# A nanobody against a heparinase II/III-like domain

The target was a heparinase II/III-like C-terminal domain-containing protein from Caulobacteraceae, possibly a single domain of it.

Target sequence: MAIRFHLAPNVRATIARDQRSVLIQGPTTPAWWLRNDAAEVAIEHSVHYEDGLPRQTSQVVLRARAPAGAGARIRWKLAQVPPQA

Starting nanobody: EVQLVESGGGLVQAGGFLRLSCELRGSTLSGIFMAWFRQAPGKEREFVAGMDSKPRYAEFVKGRFTISRDNAKSTVYLQMSSLKPEDTAIYFCARRLALFSGYGPSDFAYWGRGTQVTVSS

Here is the predicted structure of the unmutated complex.
């Protein structure tokens, strides 16, 4: 089982040192933490089509160890990073 | 706090029409991709239609539904026509984060409670 978060162009994802949390940052928006209990977290290529033109992007992929449909589940949540002084 | 409030669901005969509304509270619609998803019993939630400045539709819509928005009222609409029993589902309004570009449920961070649409034969 895999859950995919397709990122908009110019958005970056960085896997934190705990190899679980993912920091997702755009150029002009607040950053977000993607906290999760997945067995594996990876950043893979993705493509976004805008007006028929492809744009290279990334996706965050959360994977469970168990096969899909057999009761496997991944919990996740998004939490905005507060602006800090 | 961002809230999405759906309305307009109900029971309708096949071939009929309904208009669903989704009010976005706590934010403006400007620059935001809003979408309708639906979930029939025993099925996964599926994309129906979405819009920022330009509409997007799932293939099964086949021109029967129209998404629109009224920025002054912070409201997104789904005009449904030629309804079929297969359209029976809970319809959810959702807002995609600007960081995401997909049309799957995981790309959407804010969800309404849903409004039931039931189409009888």
């Amino acid at each position: 089982m895999a859950i995919r978060f397709h990122l908009a162009p110019n958005v970056r994802a960085t896997i934190a040192r705990d190899q679980r949390s993912v920091l997702i940052q755009g150029p002009t928006t607040p950053a977000w933490w993607l906290r999760n209990d997945a067995a594996e977290v990876a950043i893979e290529h993705s493509v976004h089509y805008e007006d028929g033109l492809p744009r290279q992007t990334s996706q965050v992929v959360l994977r469970a160890r168990a096969p899909a449909g057999a009761g496997a589940r991944i919990r996740w949540k998004l939490a905005q990073v507060p602006p800090q002084a | 706090e961002v809230q999405l409030v759906e309305s307009g669901g109900g029971l309708v005969q096949a071939g009929g029409f309904l208009r669903l509304s989704c009010e976005l509270r706590g934010s403006t619609l400007s620059g935001i991709f809003m979408a309708w998803f639906r979930q029939a019993p025993g099925k996964e939630r599926e994309f129906v239609a979405g819009m920022d400045s330009k509409p997007r539709y799932a293939e099964f819509v086949k021109g029967r539904f129209t998404i629109s928005r009224d920025n002054a009222k912070s409201t997104v609409y789904l005009q449904m026509s030629s309804l079929k029993p297969e359209d029976t589902a809970i319809y959810f309004c959702a807002r995609r984060l600007a960081l995401f570009s997909g049309y799957g449920p995981s790309d959407f961070a804010y969800w309404g409670r849903g409004t039931q649409v039931t189409v009888s034969s």

Numbering ran sequentially along each chain, without an antibody scheme. The target's site combined a strand, Ile3 to Leu7, with nearby loops and a hydrophobic surface including Ile24, Trp32 and Leu78.

The nanobody bound mainly through its CDR3 loop in the starting model, while its CDR2 residue Lys54 formed a salt bridge with target Asp51. All structures, and every rise or fall in binding, were computed and never checked by experiment. Each variant of the nanobody was compared with the reference, the best design up to that point.

## CDR3 along the strand and beside target Trp32

Leu97 to Pro, Ser101 to Pro and Ala109 to Leu gave a variant that was inferior by the score. It could not be placed reliably. Ser101 had hydrogen-bonded to the backbone of target His6 and Leu7, and proline, lacking both an amide hydrogen and a hydroxyl, may have disrupted that pairing.

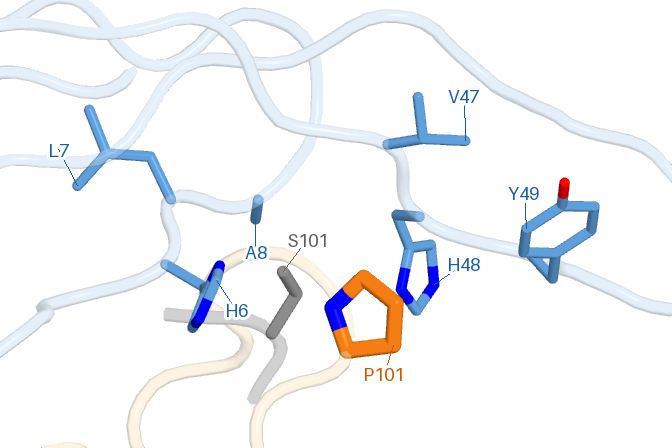
Ser101 to Pro laid onto the reference pose, with the old side chain gray, the new one orange, and target residues including His6, Leu7 and His48 blue. Throughout, dashed lines are the polar contacts of just the one model drawn; a bond that most other predictions lack is treated as absent in the text.

With Leu97 to Pro, Ser101 to Gly and Ala109 to Leu, the score was about level. Gly101 kept the backbone bond to target His6, while Leu109 reached target Trp32 as position 97 let go of it. Only position 101 differed from the previous variant, which implicated Pro101 in that setback.

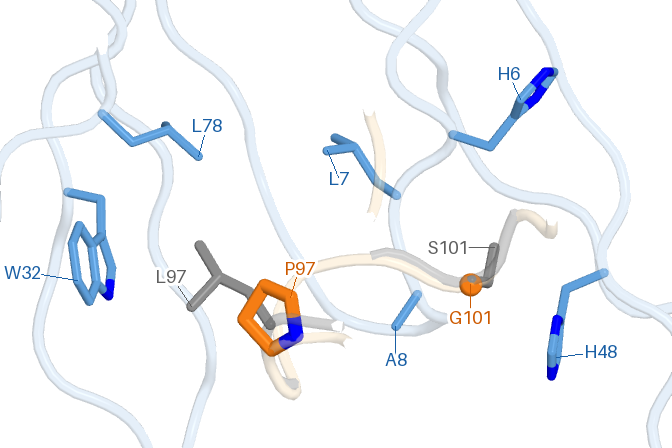
Ser101 to Gly and Leu97 to Pro, with target His6 and Trp32.

Ser101 to Ala with Ser106 to Ala also left the score essentially unchanged. Hydrogen bonds to the backbone of target Leu7 and Arg4 disappeared, but the bond to target His6 survived and Ala106 lay against target Phe5 and Trp76. Both hydroxyls appeared dispensable here.

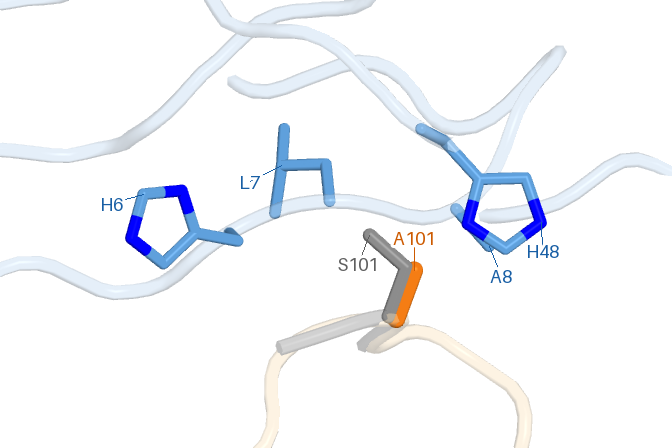
Ser101 to Ala beside target His6, Ala8 and His48.

Leu99 to Met with Ser106 to Ala was superior by the score, and both changes were carried forward. Met99 retained leucine's backbone bond to target Ala8 and its packing against target Val11, Ile24 and Trp32, though not Gln25. Ala106 stayed on target Phe5. Flexible methionine may have fitted better, but the contacts showed no clear gain and neither change was tested alone.

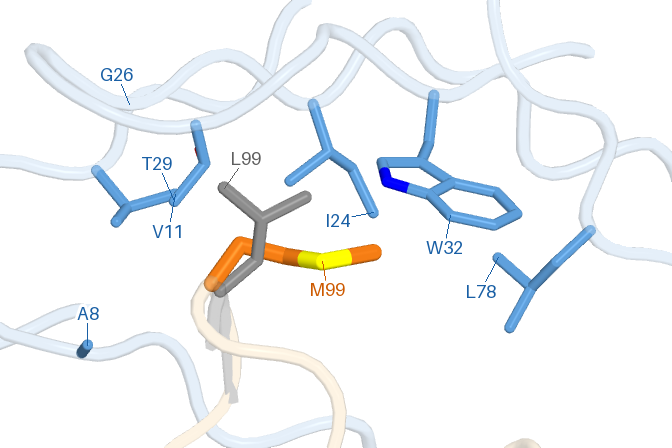
Leu99 to Met among target Val11, Ile24 and Trp32.

Combining Leu97 to Pro with Ser101 to Arg proved inferior by the score. No dependable complex emerged, so lost packing on target Trp32 and crowding near target His6 were only possible explanations.

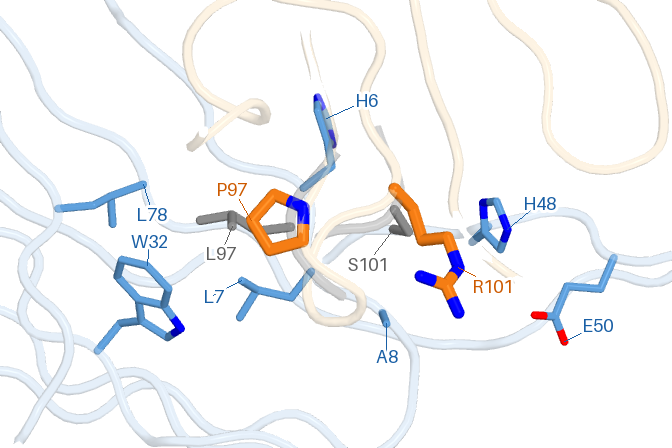
Ser101 to Arg and Leu97 to Pro, with target His6, Trp32 and His48.

Leu97 to Gly with Ala109 to Met was far superior by the score and became the reference. Position 97 gave up target Trp32, while Met109 covered both Trp32 and Leu78 of the target, where alanine had made no lasting contact. The longer side chain plausibly buried this hydrophobic patch better, although glycine may also have helped the loop settle.

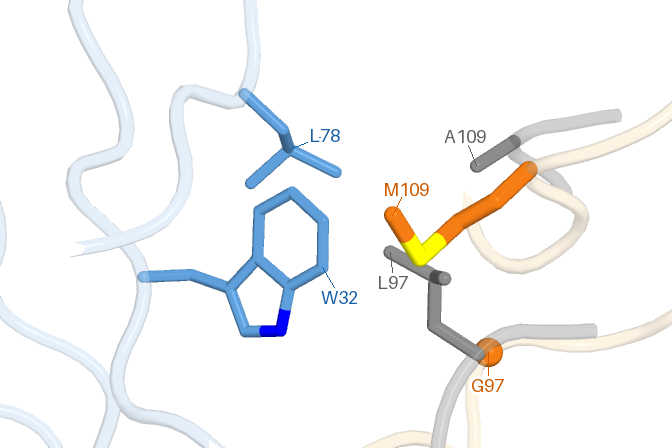
Ala109 to Met and Leu97 to Gly, with target Trp32 and Leu78.

## The middle of CDR3 and its surroundings

A variant with Phe100 to Leu, Tyr103 to His and Ala106 to Tyr was far inferior by the score. Phe100 had spanned target Phe5, Leu7, Ile24 and Leu78, whereas leucine reached only Phe5 and Leu7. Tyr106 added target Ile3 and Trp76, and position 103 remained unengaged. An underfilled hydrophobic center was a likely cause, though not an isolated one.

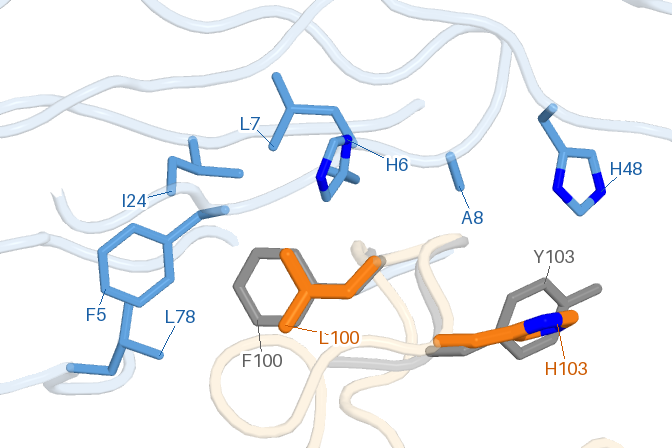
Phe100 to Leu and Tyr103 to His, with target Phe5, Leu7, Ile24 and Leu78.

Arg56 to Phe, in CDR2, together with Gly102 to Glu was markedly inferior by the score, and its placement was uncertain. Arg56 had no stable target contact, and Gly102 had only grazed target His6. Glutamate might have strained a loop shape that glycine allowed, but the contacts did not settle this.

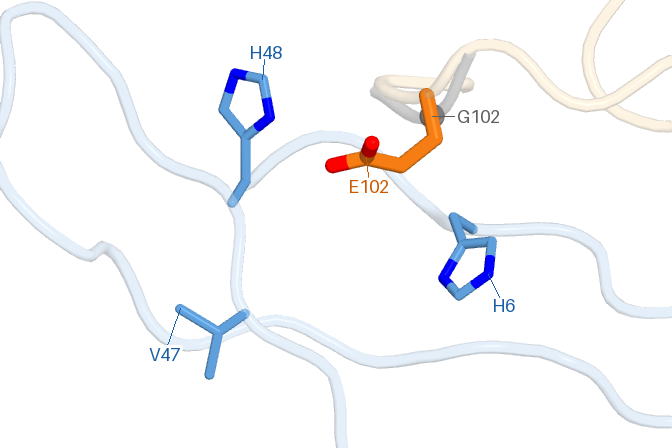
Gly102 to Glu near target His6, Val47 and His48.

Changing Met99 to Leu and Ser101 to Ala made the design far inferior by the score. No trustworthy pose was found. Leu99 and Ala101 had been tolerated together before positions 97 and 109 changed, so their effect apparently depended on the rest of the loop.

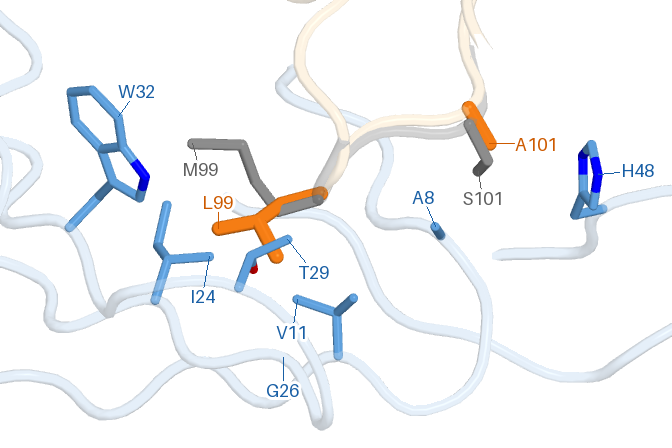
Met99 to Leu and Ser101 to Ala, with target Ala8, Ile24 and Trp32.

Ser101 to Arg with Asp107 to Ile was inferior by a wide margin. Arg101 kept its backbone bond to target His6 but lost serine's bond to target Leu7. In the reference, Asp107 had also bonded to the target's His6 backbone, whereas Ile107 simply rested on target Phe5. Added packing, including Ala106 on target Trp76, seemingly could not replace the polar contacts.

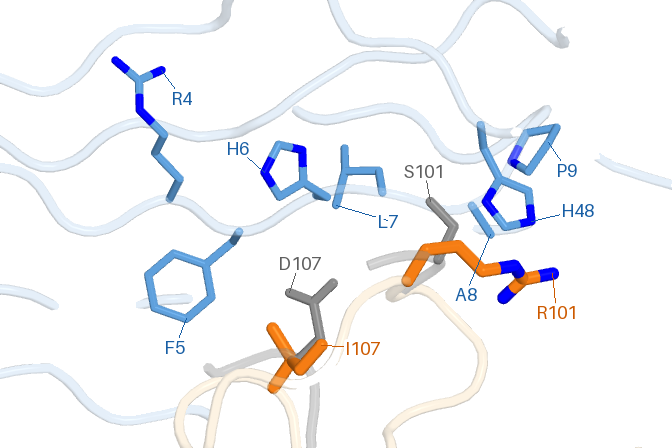
Ser101 to Arg and Asp107 to Ile along target Phe5, His6 and Leu7.

By the score, Tyr103 to Arg with Ala106 to Lys was far inferior. Arg103 made no persistent contact, while Lys106 gained target Ile3, Trp76 and a bond to the Arg4 backbone. Elsewhere, binder Phe100 lost target Ile24, Ser101 lost target Ala8, and Asp107 lost its bond to target His6. A large residue at 106 may have gained its contacts by displacing the loop.

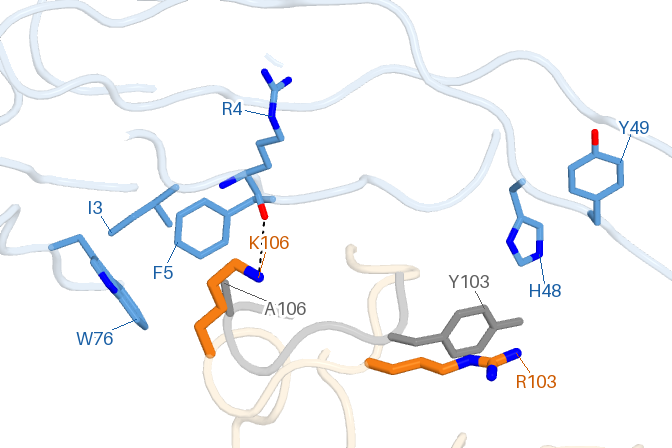
Ala106 to Lys and Tyr103 to Arg, with target Ile3, Arg4, Phe5 and Trp76.

Met99 to Leu, Asp107 to Thr and Met109 to Leu were together inferior by the score. Leu99 preserved methionine's contacts, but Thr107 traded the bond to target His6 for packing on Phe5, and Leu109 missed target Leu78. Binder Ser101 shifted its hydrogen bond from target Leu7 to His48, and the Lys54 salt bridge to target Asp51 vanished, suggesting a broader rearrangement.

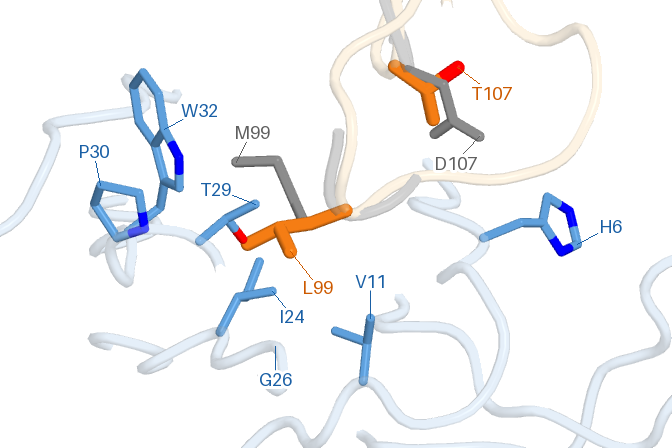
Met99 to Leu and Asp107 to Thr, with target His6, Ile24 and Trp32.

## The hydrophobic surface around target Phe5 and Leu7

Phe100 to Gln with Asp107 to His was far inferior by the score. The binding geometry was unresolved. Polar glutamine would be expected to cover this surface poorly, and histidine may not have reproduced aspartate's bond to target His6.

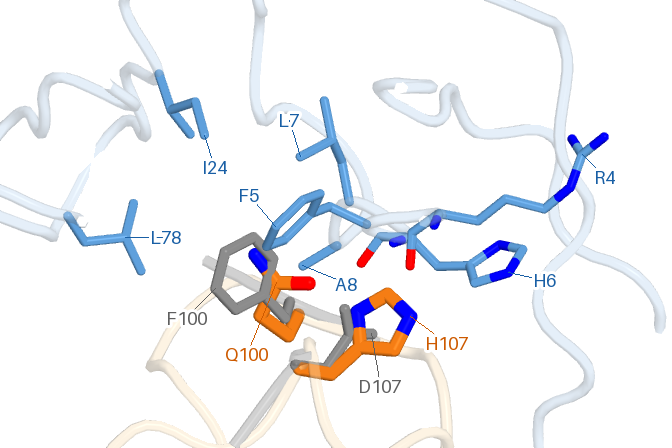
Phe100 to Gln and Asp107 to His laid onto the reference pose, near target Phe5, His6 and Leu7.

Pairing Ala98 to Gln with Phe100 to Val likewise gave a far inferior score and no reliable pose. Ala98 had only brushed target Ala8 and Thr29. Short, branched valine probably could not span the surface the phenyl ring had covered, though Gln98 may have contributed.

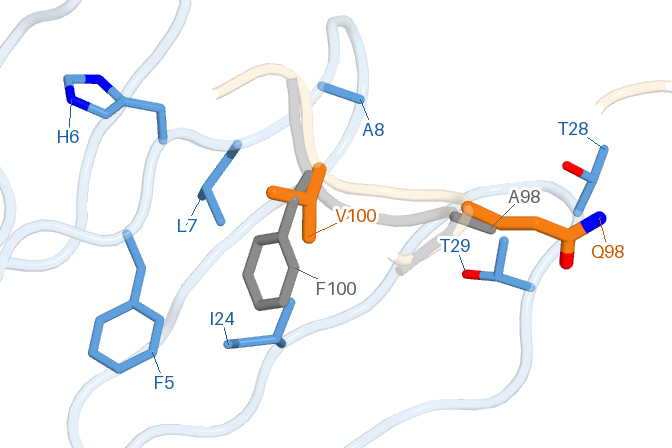
Phe100 to Val and Ala98 to Gln laid onto the reference pose, near target Phe5, Ile24 and Thr29.

Phe100 to Tyr with Ala106 to Gly was greatly inferior by the score. The complex could not be modelled with confidence. Tyrosine kept the ring but may have pushed a hydroxyl among nonpolar groups, while glycine removed the methyl that had touched target Phe5.

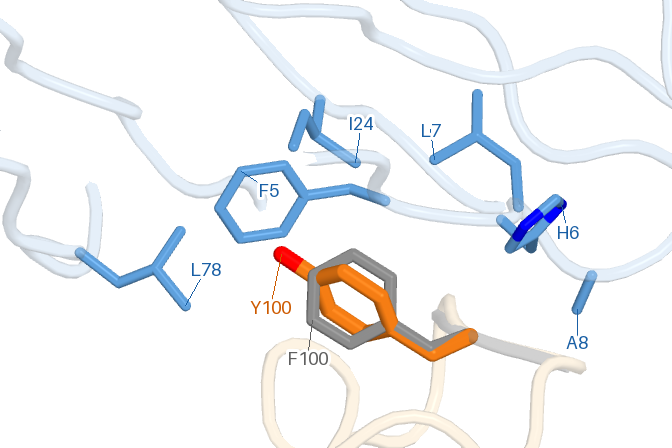
Phe100 to Tyr laid onto the reference pose, among target Phe5, Leu7, Ile24 and Leu78.

## The flanks of CDR3

Ala106 to Gly, Asp107 to Thr and Met109 to Leu produced a variant far inferior by the score. Gly106 and Thr107 only skimmed the target, and position 107 lost its bond to target His6. Leu109 held target Trp32 without Leu78, and binder Ser101 slipped off target Ala8. Several small losses probably added up.

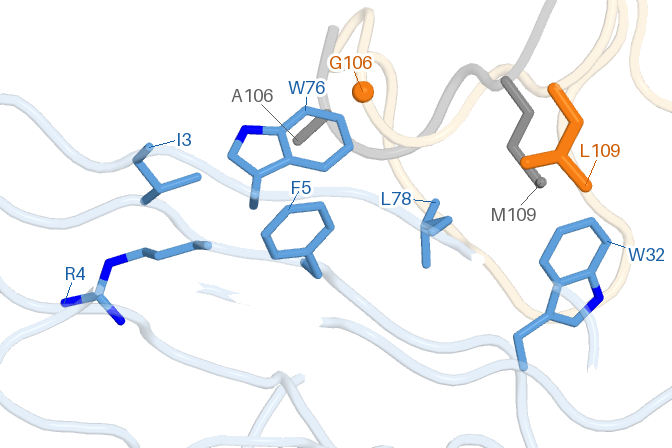
Ala106 to Gly and Met109 to Leu, with target Phe5, Trp32, Trp76 and Leu78.

For Ser101 to Pro, Tyr103 to Glu and Met109 to Leu, the score was far inferior. As with the earlier Pro101 variant, no convincing pose formed. This fitted a need for backbone pairing with target His6, without clearing the other changes.

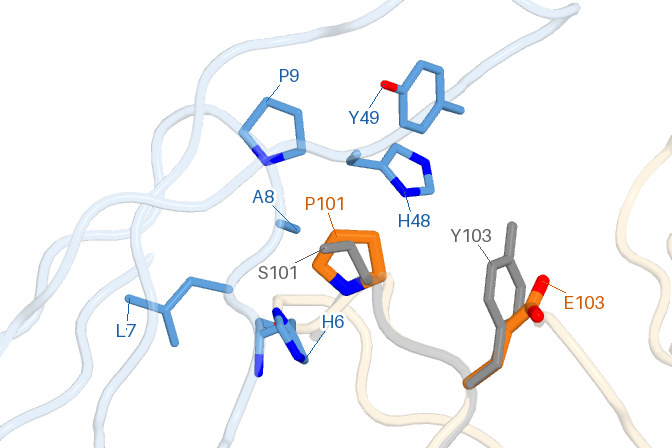
Ser101 to Pro and Tyr103 to Glu laid onto the reference pose, near target His6, Leu7 and His48.

Ala98 to Pro, Tyr103 to Arg and Asp107 to Glu were jointly superior by the score, and all were kept. Pro98 settled against target Thr29. Glu107 preserved the bond to the target's His6 backbone while its longer chain packed against target Phe5 and His6, and binder Ala106 gained target Trp76. Arg103 had no consistent contact. Adding packing without sacrificing the polar anchor plausibly helped, but no single change could be credited.

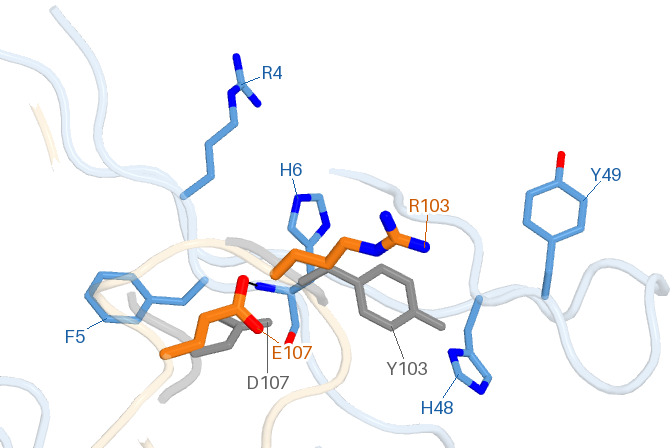
Asp107 to Glu and Tyr103 to Arg, with target Phe5, His6 and His48.

## The interface as a whole

That variant was the best overall, far superior to the start by the score, with a confidently predicted interface. It carried Leu97 to Gly, Ala98 to Pro, Leu99 to Met, Tyr103 to Arg, Ser106 to Ala, Asp107 to Glu and Ala109 to Met.

Final nanobody: EVQLVESGGGLVQAGGFLRLSCELRGSTLSGIFMAWFRQAPGKEREFVAGMDSKPRYAEFVKGRFTISRDNAKSTVYLQMSSLKPEDTAIYFCARRGPMFSGRGPAEFMYWGRGTQVTVSS

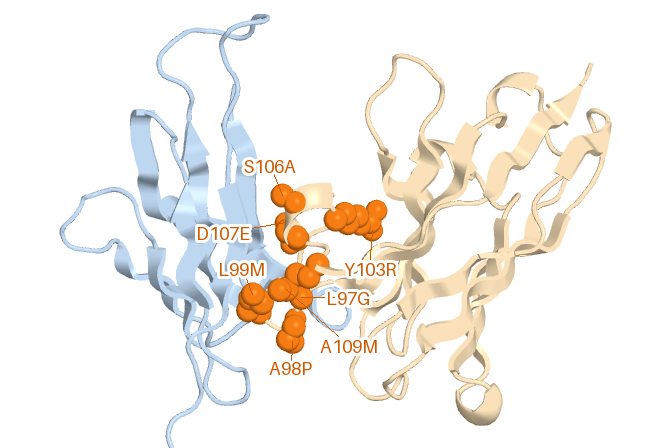
The whole final complex, with the target pale blue, the binder pale orange and side chains that differ from the start as orange spheres.

The predictions favored a CDR3 that covered the target's hydrophobic surface while hydrogen-bonding to its backbone. The cover came from Phe100 on target Phe5, Leu7, Ile24 and Leu78, with flexible methionines at 99 and 109 around target Trp32. The backbone bonds came from Met99 to target Ala8, a small Ser101 to target His6 and Leu7, and an acidic residue at 107, glutamate in the best design, to target His6. Compact Ala106, Pro98 and the Lys54 salt bridge completed the binder's side.

The predictions disfavored variants that replaced Phe100, put proline or arginine at 101, placed glycine or a bulky residue at 106, removed the acid at 107, or shortened Met109 to leucine. Because changes always came in combination, these preferences were inferences. Extra packing was not favored when it came at the expense of the central hydrophobic fit or the bonds along the strand.